The target is a type II toxin-antitoxin system RelE/ParE family toxin from Longimicrobium sp.

Target sequence: MARGLIWTDPVLEDIEELASTLERYSSAYSVTVVRALRKQAERLPLFPFSGRIVPEWGNPAYREVIVFRRYRLIYRLEPEVVIIETVQDTRIPLPGWH

Starting antibody Fv, with heavy chain (HC) and light chain (LC) each numbered sequentially: VH: DVQLKQSGSSLVQPSQSLSVTCTVSGFSLTDYDVHWVRQSPGKGLEWLGVIYSQDNELYNAAFISRLSITKDNSKSQVFFKMNSLQARDTAIYYCARVYSNSPGYLDMGYWGQGTSVTVSS VL: DIQVTQTPSSLSASLGGKVTITCKTSQDIGNELAWYQHKPGKGPRLLIHYASRLQPGIPSRFSGSGSGRDYSFSISNLEPEDIATYYCLQYYIASTFGGGTKLEIK

Predicted complex (target, then binder):
């Protein structure tokens, strides 16, 4: 059975911030990026291992897909759900795990 | 060997559509993005769009209303379609692959032979 | 969308000389600017990426610099094979080529 899909409040804030930043450059591009992020997230319940393990964190429960070679969509796998945790521009370093 | 082979073309009448097929070998379309660029006498090089390995596409805003890029991964083919051509669309159209899939840069290093398109008025 | 203004549109210079081409962008592009060489009958050749990083196999007489909205490309010790049209490309948001600079050597 396919897993459920959960969008966290932090990731919704991440998406809003990204969209607002991109809107200053191009409204059409901002819409396109948000739409692509949603499309990729909606595929993850069917293909939960399609993302690579987040290299900065080294925790196999956290995976990512990269949209347009630039926007990281970071998710956590649990047995019954995919949890969308973070969206980030690849030019911005993620916090490390020590 | 990485190769991108383009279909031949073509004299096109105004307001008609252009279709170009880019057949690739030496790599999988599930692994690499394919870009489209044209060269015209009036504007030099113009980036037209890209189809990403994950089947997402991104278009140059000036062309988005009349451009469609699709692909068939199993046939190793990328399909470029542009509608409503006018004389200013006379150009050589190229498909291109990047050298590397590294995030955050564009290094189109493998090019098709080009497809010459003339739009007669 | 990000506009790219490349100047000059054409250049004439002597063998062994130096030329400089500039690109200005409408917005800060975080050094995501490339320089391409284009000769008739061939696909464009990437020379420099990320504003200043020389591609492997490209002679060091090619150089790039700049940041923010203002970028420069130079060729030192001009050789006959440098006759080409040169383009900058921003790849920060989508991609946009500059208008090109046709280089002739007199």
């Amino acid at each position: 059975m396919a897993r459920g899909l959960i969008w966290t409040d932090p990731v919704l804030e991440d998406i809003e911030e990204l969209a607002s930043t991109l809107e200053r450059y191009s409204s059409a591009y901002s819409v396109t990026v948000v739409r692509a992020l949603r499309k990729q997230a909606e595929r993850l319940p069917l293909f939960p291992f399609s993302g690579r393990i987040v290299p900065e964190w080294g925790n196999p429960a956290y995976r990512e897909v990269i949209v347009f070679r630039r926007y990281r969509l970071i998710y956590r796998l649990e047995p019954e759900v995919v949890i969308i945790e973070t969206v980030q521009d690849t030019r911005i370093p993620l916090p490390g795990w020590h | 060997d990485v190769q991108l082979k383009q279909s031949g073309s073509s004299l096109v009448q105004p307001s008609q559509s252009l279709s170009v097929t880019c057949t690739v070998s030496g790599f999988s379309l599930t692994d690499y993005d394919v870009h489209w660029v044209r060269q015209s006498p009036g504007k030099g090089l113009e980036w037209l769009g890209v189809i990403y390995s994950q089947d997402n596409e991104l278009y140059n805003a000036a062309f988005i209303s009349r451009l469609s890029i699709t692909k068939d991964n199993s046939k190793s083919q990328v399909f470029f379609k542009m509608n409503s051509l006018q004389a200013r669309d006379t150009a050589i159209y190229y498909c291109a692959r990047v050298y590397s899939n590294s995030p955050g840069y564009l290094d189109m290093g493998y090019w098709g032979q080009g497809t010459s398109v003339t739009v007669s008025s | 969308d990000i506009q790219v203004t490349q100047t000059p549109s054409s250049l004439s210079a002597s063998l062994g000389g130096k030329v400089t081409i500039t690109c200005k962008t409408s917005q800060d592009i975080g050094n995501e600017l490339a320089w391409y060489q284009h000769k008739p009958g061939k696909g464009p050749r990437l020379l420099i990426h990320y504003a200043s990083r020389l591609q492997p196999g490209i002679p060091s007489r090619f150089s790039g610099s700049g940041s923010g909205r203002d970028y420069s490309f130079s060729i030192s010790n001009l050789e006959p094979e440098d006759i080409a049209t040169y383009y900058c490309l921003q790849y920060y948001i989508a991609s946009t080529f500059g208008g090109g600079t046709k280089l002739e050597i007199k």

All structures and binding effects here are predictions from computer models, not measurements.

## Mutant 1

The first mutant combines HC E57T, L58D and S100D with LC I93F. HC L58 rests on target Y29, and LC I93 on target Y25 and Y29. HC E57 grazes target T32 and F68, while HC S100 has no stable contact.

When these replacements are introduced, the predicted complex is far weaker. No reliable pose emerges, although putting a charge against the Y29 ring is one plausible cost.

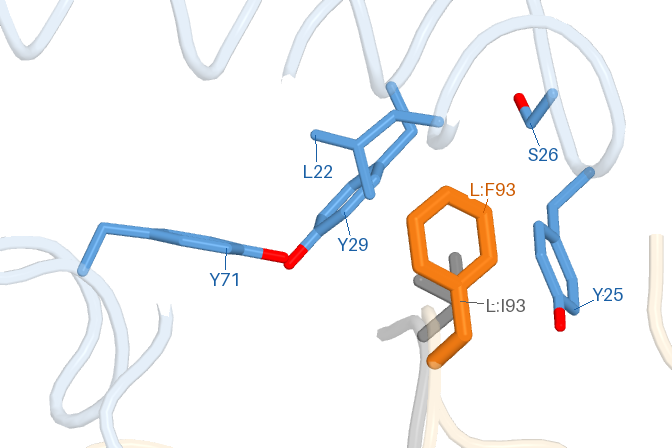
LC I93F overlaid on the earlier pose near target Y25 and Y29, with the old side chain gray, the new one orange and target residues blue. Each close-up shows one of several predicted models, with close polar atoms joined by dashes; the description keeps to bonds found in a majority of the models.

## Mutant 2

HC Y32E and G104S accompany LC E32V and Y92D. HC Y32 brushes target R69, and HC G104 shares a backbone hydrogen bond with it. LC E32 forms salt bridges with target R70 and R91, while LC Y92 lies against target Y25 and R91, hydrogen-bonding to the latter.

For this variant, the predicted strength of binding shrinks sharply. Its placement is uncertain, but losing both an ion-pairing acid and an aromatic ring may contribute.

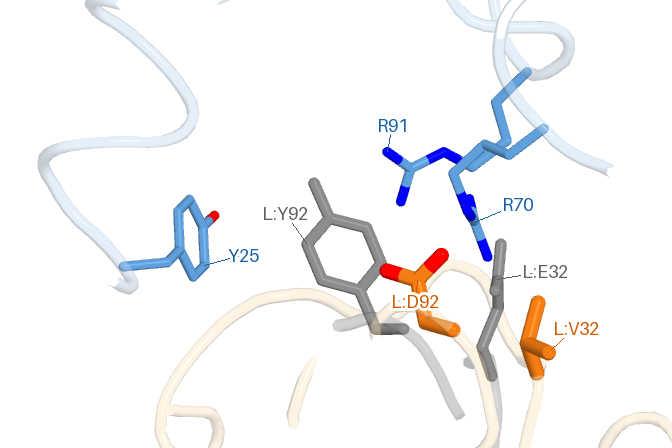
LC Y92D and E32V overlaid on the earlier pose beside target Y25, R70 and R91.

## Mutant 3

Next come HC Q54Y, N56Q and N101E with LC Y92V. HC Q54 skims target Q40 and I66, HC N56 meets target F68, and HC N101 packs against and hydrogen-bonds to target R69. LC Y92 contacts target Y25 and R91.

With these changes, the modelled complex seems much more loosely bound. Without a dependable pose, the cause is unclear, and the starting antibody remains the working design.

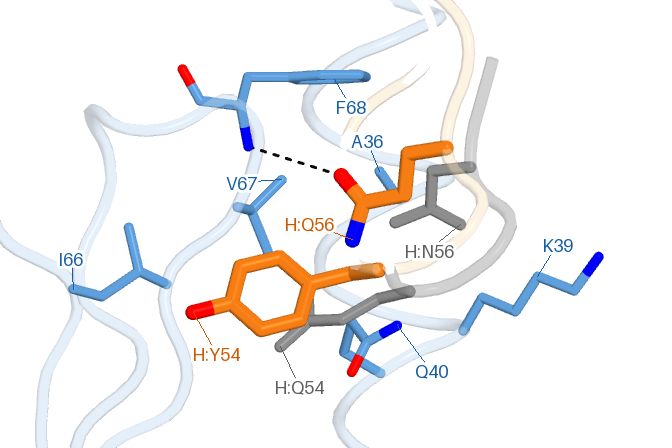
HC Q54Y and N56Q with target Q40, I66 and F68.

## Mutant 4

HC S53D, in CDR-H2, is paired with LC S95Y, in CDR-L3. HC S53 hydrogen-bonds to target R69, whereas LC S95 has no lasting contact.

When the pair is introduced, the predicted complex is tighter, and it becomes the working design. HC D53 forms a salt bridge with R69, as HC D33 does. LC Y95 makes no steady contact, but neighboring LC A94 now meets target Y29. Hydrogen bonds from HC G104 to R69 and LC Y92 to target R91 are lost. Charge pairing may help, though neither replacement is tested alone.

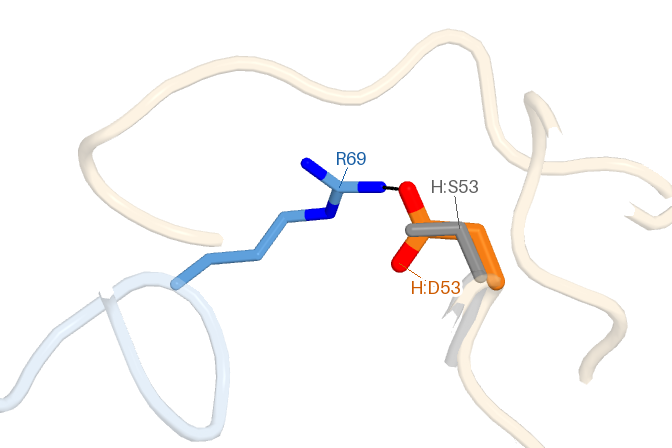
HC S53D beside target R69.

## Mutant 5

HC Y52R and LC I93V alter two packing residues. HC Y52, in CDR-H2, lies against target F68 and R69, and LC I93 against target Y25 and Y29.

For this variant, the computed strength of binding falls steeply. LC V93 keeps both contacts, but the pose shifts and HC R52 only grazes target I66. HC D33 and D53 both lose their salt bridges to R69, perhaps because the new arginine brings positive charge near an already positive residue.

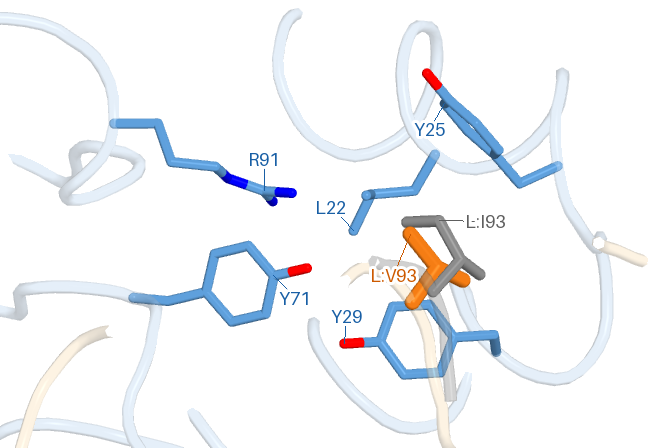
LC I93V among target L22, Y25 and Y29.

## Mutant 6

HC D33G removes the CDR-H1 acid paired with target R69. LC Q27I changes a CDR-L1 residue resting on target Y25.

With both, the modelled complex seems more loosely bound. LC I27 still meets Y25, although LC I2 and Y92 no longer do. HC G33 has no stable contact, and HC D53 also loses its salt bridge. New backbone hydrogen bonds and packing between CDR-H3 and R69 apparently fail to compensate.

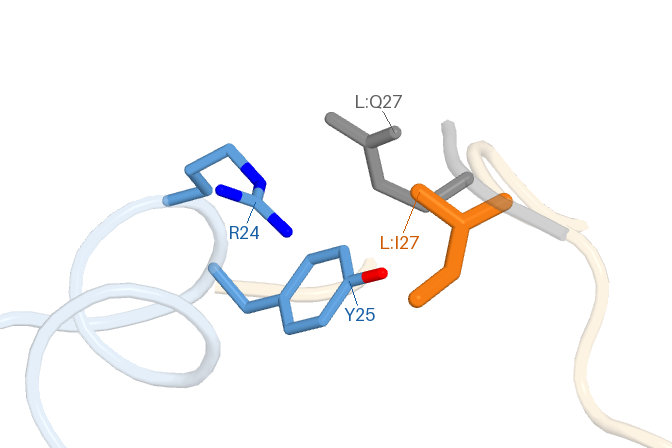
LC Q27I beside target R24 and Y25.

## Mutant 7

HC Y52R and L58S join LC Y91S and Y92I. HC Y52 contacts target F68 and R69, and HC L58 contacts target Y29, T32 and F68. LC Y91 makes a backbone hydrogen bond to target R70. LC Y92 makes one to target R91 and packs against that residue and Y25.

When all four are introduced, the predicted complex is much weaker and has no trustworthy pose. Removing three rings and a leucine probably sacrifices too much packing surface.

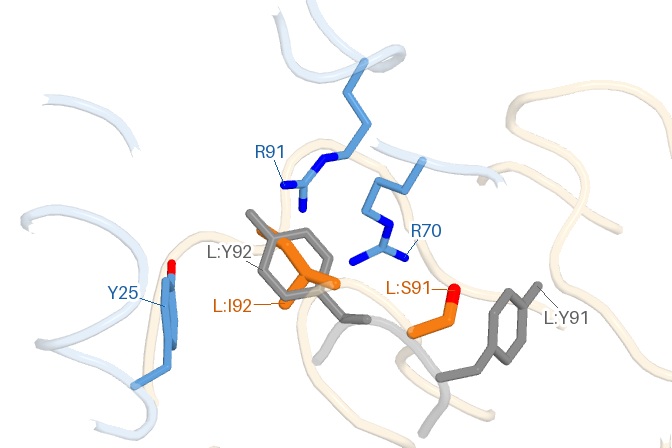
LC Y92I and Y91S with target Y25, R70 and R91.

## Mutant 8

HC D33T and Y52W change two partners of target R69: the aspartate pairs with its charge, and the tyrosine lies against it and target F68.

For this variant, the predicted strength of binding drops greatly. HC W52 retains only F68, and HC T33 makes no steady contact. HC D53, D55 and N56 also lose interactions, suggesting that the missing charge, the larger ring or both unsettle CDR-H2.

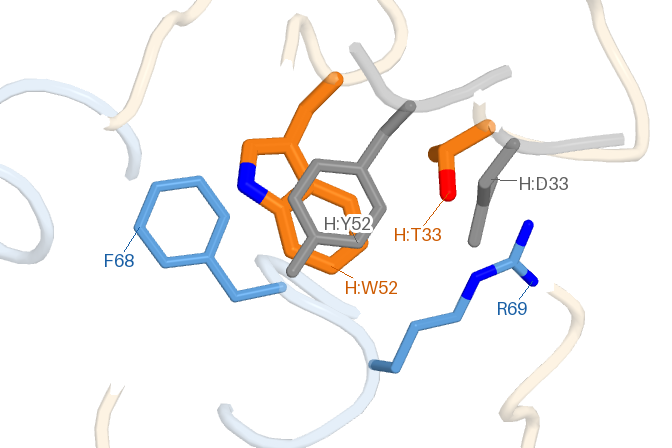
HC Y52W and D33T beside target F68 and R69.

## Mutant 9

HC Y52L alone replaces the ring that spans target F68 and R69.

With leucine, the modelled complex seems more loosely bound. The pose shifts, and HC L52 keeps only F68. HC D53 loses its salt bridge to R69, HC D55 its backbone hydrogen bond to target K39, and HC N56 its packing on F68, while LC Y95 gains a hydrogen bond to R69. Tyrosine likely fits both target residues in a way that positions the surrounding loop.

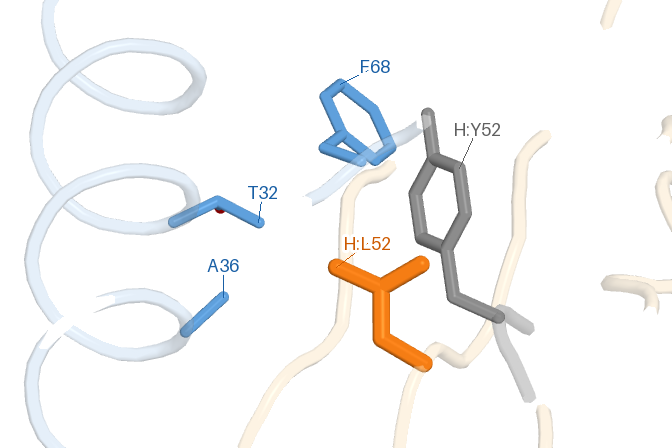
HC Y52L near target T32, A36 and F68, with the old binder overlaid on the new pose.

## Mutant 10

HC D33G and LC Y92G remove two side chains. The first pairs with target R69, and the second packs against target Y25 and R91.

When the glycines are introduced, the predicted complex is weaker. HC G33 has no lasting contact, LC G92 only brushes target R70 and R91, and the HC D53 salt bridge disappears. HC S100, N101 and S102 gain backbone hydrogen bonds to R69, which seem a poor substitute for the lost charge pairing and packing.

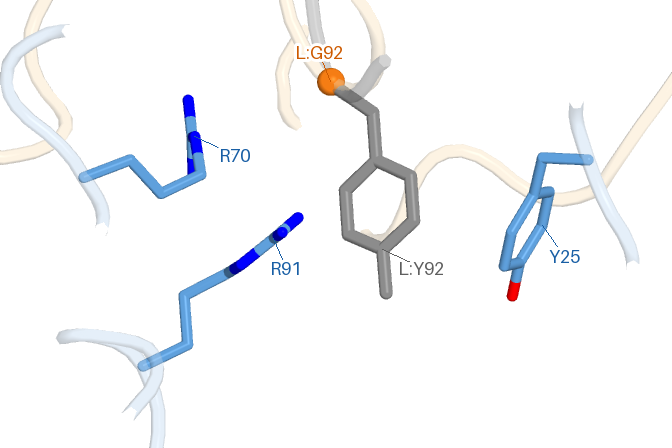
LC Y92G with target Y25, R70 and R91.

## Mutant 11

LC Y92W enlarges the CDR-L3 ring lying against target Y25 and R91.

For this variant, the predicted strength of binding persists, and the working design is unchanged. LC W92 preserves those contacts and the backbone hydrogen bond to R91, and also reaches target I92. The site appears to accommodate a larger aromatic group without rewarding it.

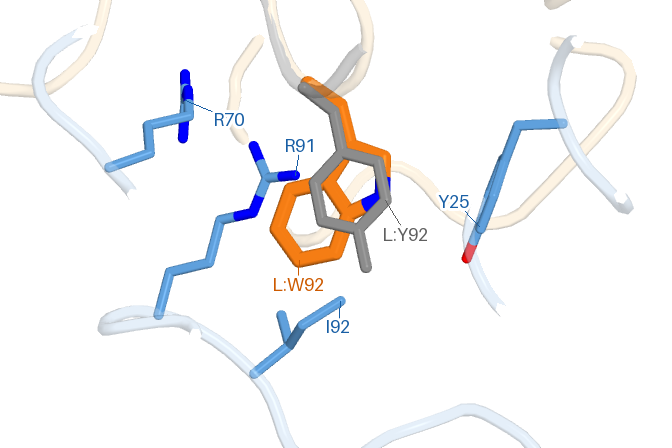
LC Y92W among target Y25, R70, R91 and I92.

## Mutant 12

HC G104P changes a CDR-H3 glycine that has no stable target contact in the working design.

With proline, the modelled complex seems more tightly bound, and the replacement is kept. HC P104 makes no steady contact either, but HC Y105 now packs against target R69, HC Q54 against target Q40, and HC N56 against target A36. Proline restricts backbone motion, so it may hold the loop in a shape suited to binding.

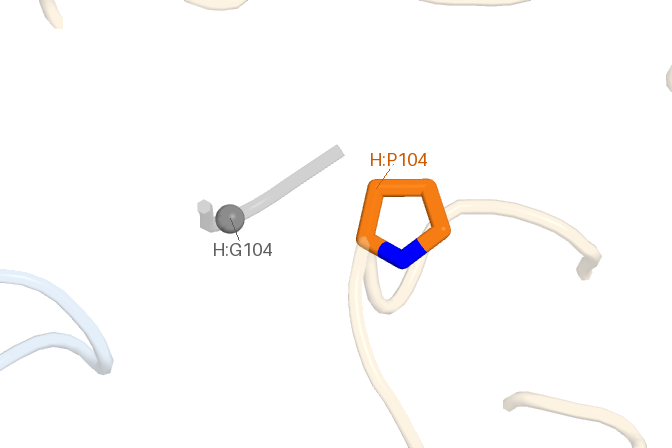
HC G104P, with the old binder overlaid on the new pose and no target residue close enough to draw.

## Mutant 13

HC D53S and Y105F are combined with LC E32D and Y92F. HC D53 forms a salt bridge with target R69, against which HC Y105 packs. LC E32 pairs with target R70, and LC Y92 rests on target Y25 and R91.

When these are introduced, the predicted complex is tighter, giving a new working design. HC F105 still meets R69. LC F92 packs against Y25 and target I92 and makes a backbone hydrogen bond to R70, while that of LC Y91 moves from R70 to R91. HC S53 and LC D32 barely reach the target. Better ring packing may outweigh the two lost salt bridges, but no single replacement can be credited.

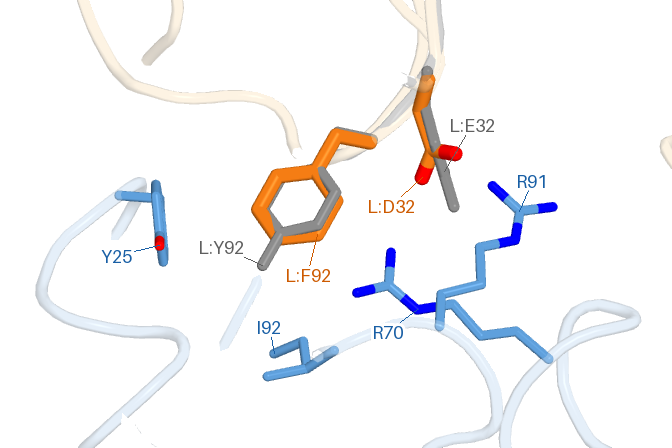
LC Y92F and E32D with target Y25, R70, R91 and I92.

## Mutant 14

HC D33E and N56D accompany LC D32F and Y91L. HC D33 pairs with target R69, and HC N56 contacts target A36 and F68 and hydrogen-bonds to target Q40. LC D32 grazes target R91, to which LC Y91 makes a backbone hydrogen bond.

For this variant, the computed strength of binding shrinks. HC E33 and LC L91 preserve their bonds, HC D56 adds a salt bridge to target K39, and LC F32 packs against R91. Although HC F105 loses R69, the contacts do not clearly explain the decline.

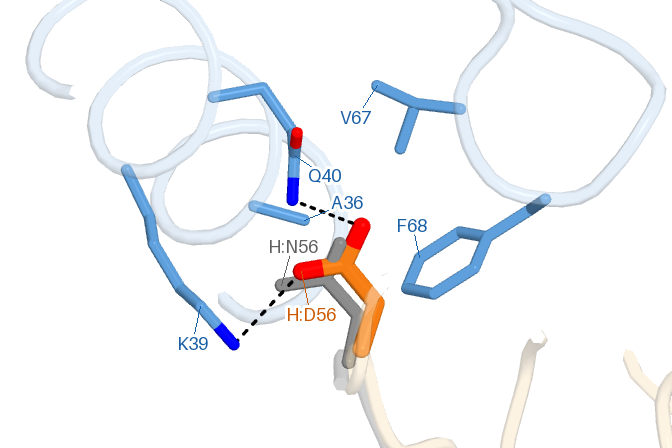
HC N56D among target A36, K39, Q40 and F68.

## Mutant 15

LC D28N changes a residue that skims target Y25. LC Y91F removes the hydroxyl from a residue whose hydrogen bond to target R91 involves the backbone.

With this pair, the modelled complex seems more loosely bound. LC N28 still skims Y25, but LC F91 loses its bond and only brushes target R70. LC D32 gains a salt bridge to R70, while LC F92 loses target I92 and HC Q54 its backbone hydrogen bond to target R43. These losses may outweigh the new ion pair.

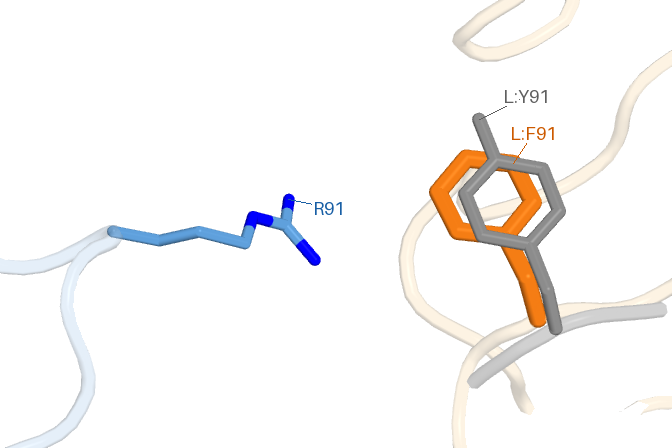
LC Y91F beside target R91.

## What the target wants

The best design is mutant 13, predicted to bind far better than the starting antibody. It carries HC G104P and Y105F with LC E32D, Y92F and S95Y, and HC 53 is serine again.

Final sequence: VH: DVQLKQSGSSLVQPSQSLSVTCTVSGFSLTDYDVHWVRQSPGKGLEWLGVIYSQDNELYNAAFISRLSITKDNSKSQVFFKMNSLQARDTAIYYCARVYSNSPPFLDMGYWGQGTSVTVSS VL: DIQVTQTPSSLSASLGGKVTITCKTSQDIGNDLAWYQHKPGKGPRLLIHYASRLQPGIPSRFSGSGSGRDYSFSISNLEPEDIATYYCLQYFIAYTFGGGTKLEIK

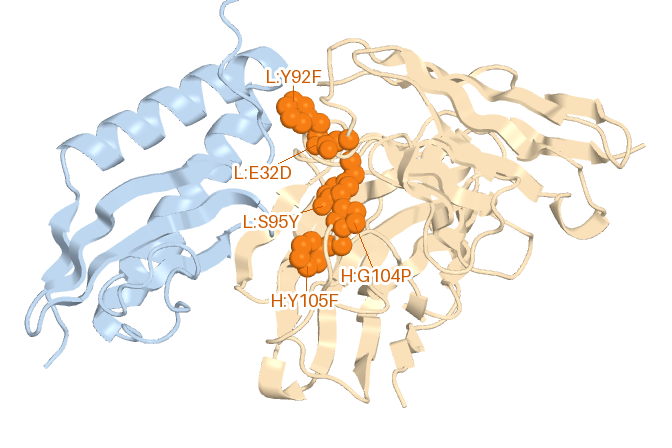
The final complex, with the target pale blue, the binder pale orange and side chains differing from the start as orange spheres.

The predictions favor surrounding target F68 and R69 with an aspartate at HC 33, a tyrosine at HC 52 and an aromatic ring at HC 105, supported by proline at HC 104. Nearby, the polar HC Q54, D55 and N56 hydrogen-bond to the target helix bearing K39, Q40 and R43.

Target Y25 and Y29 suit nonpolar partners: leucine at HC 58, an aromatic ring at LC 92, isoleucine at LC 93 and alanine at LC 94. LC Y91 and F92 add backbone hydrogen bonds to target R91 and R70.

The models argue against replacing HC Y52 and, less directly because other replacements came along, against changing HC D33 or LC Y91 or removing the ring at LC 92. Extra salt bridges alone do not assure stronger predicted binding.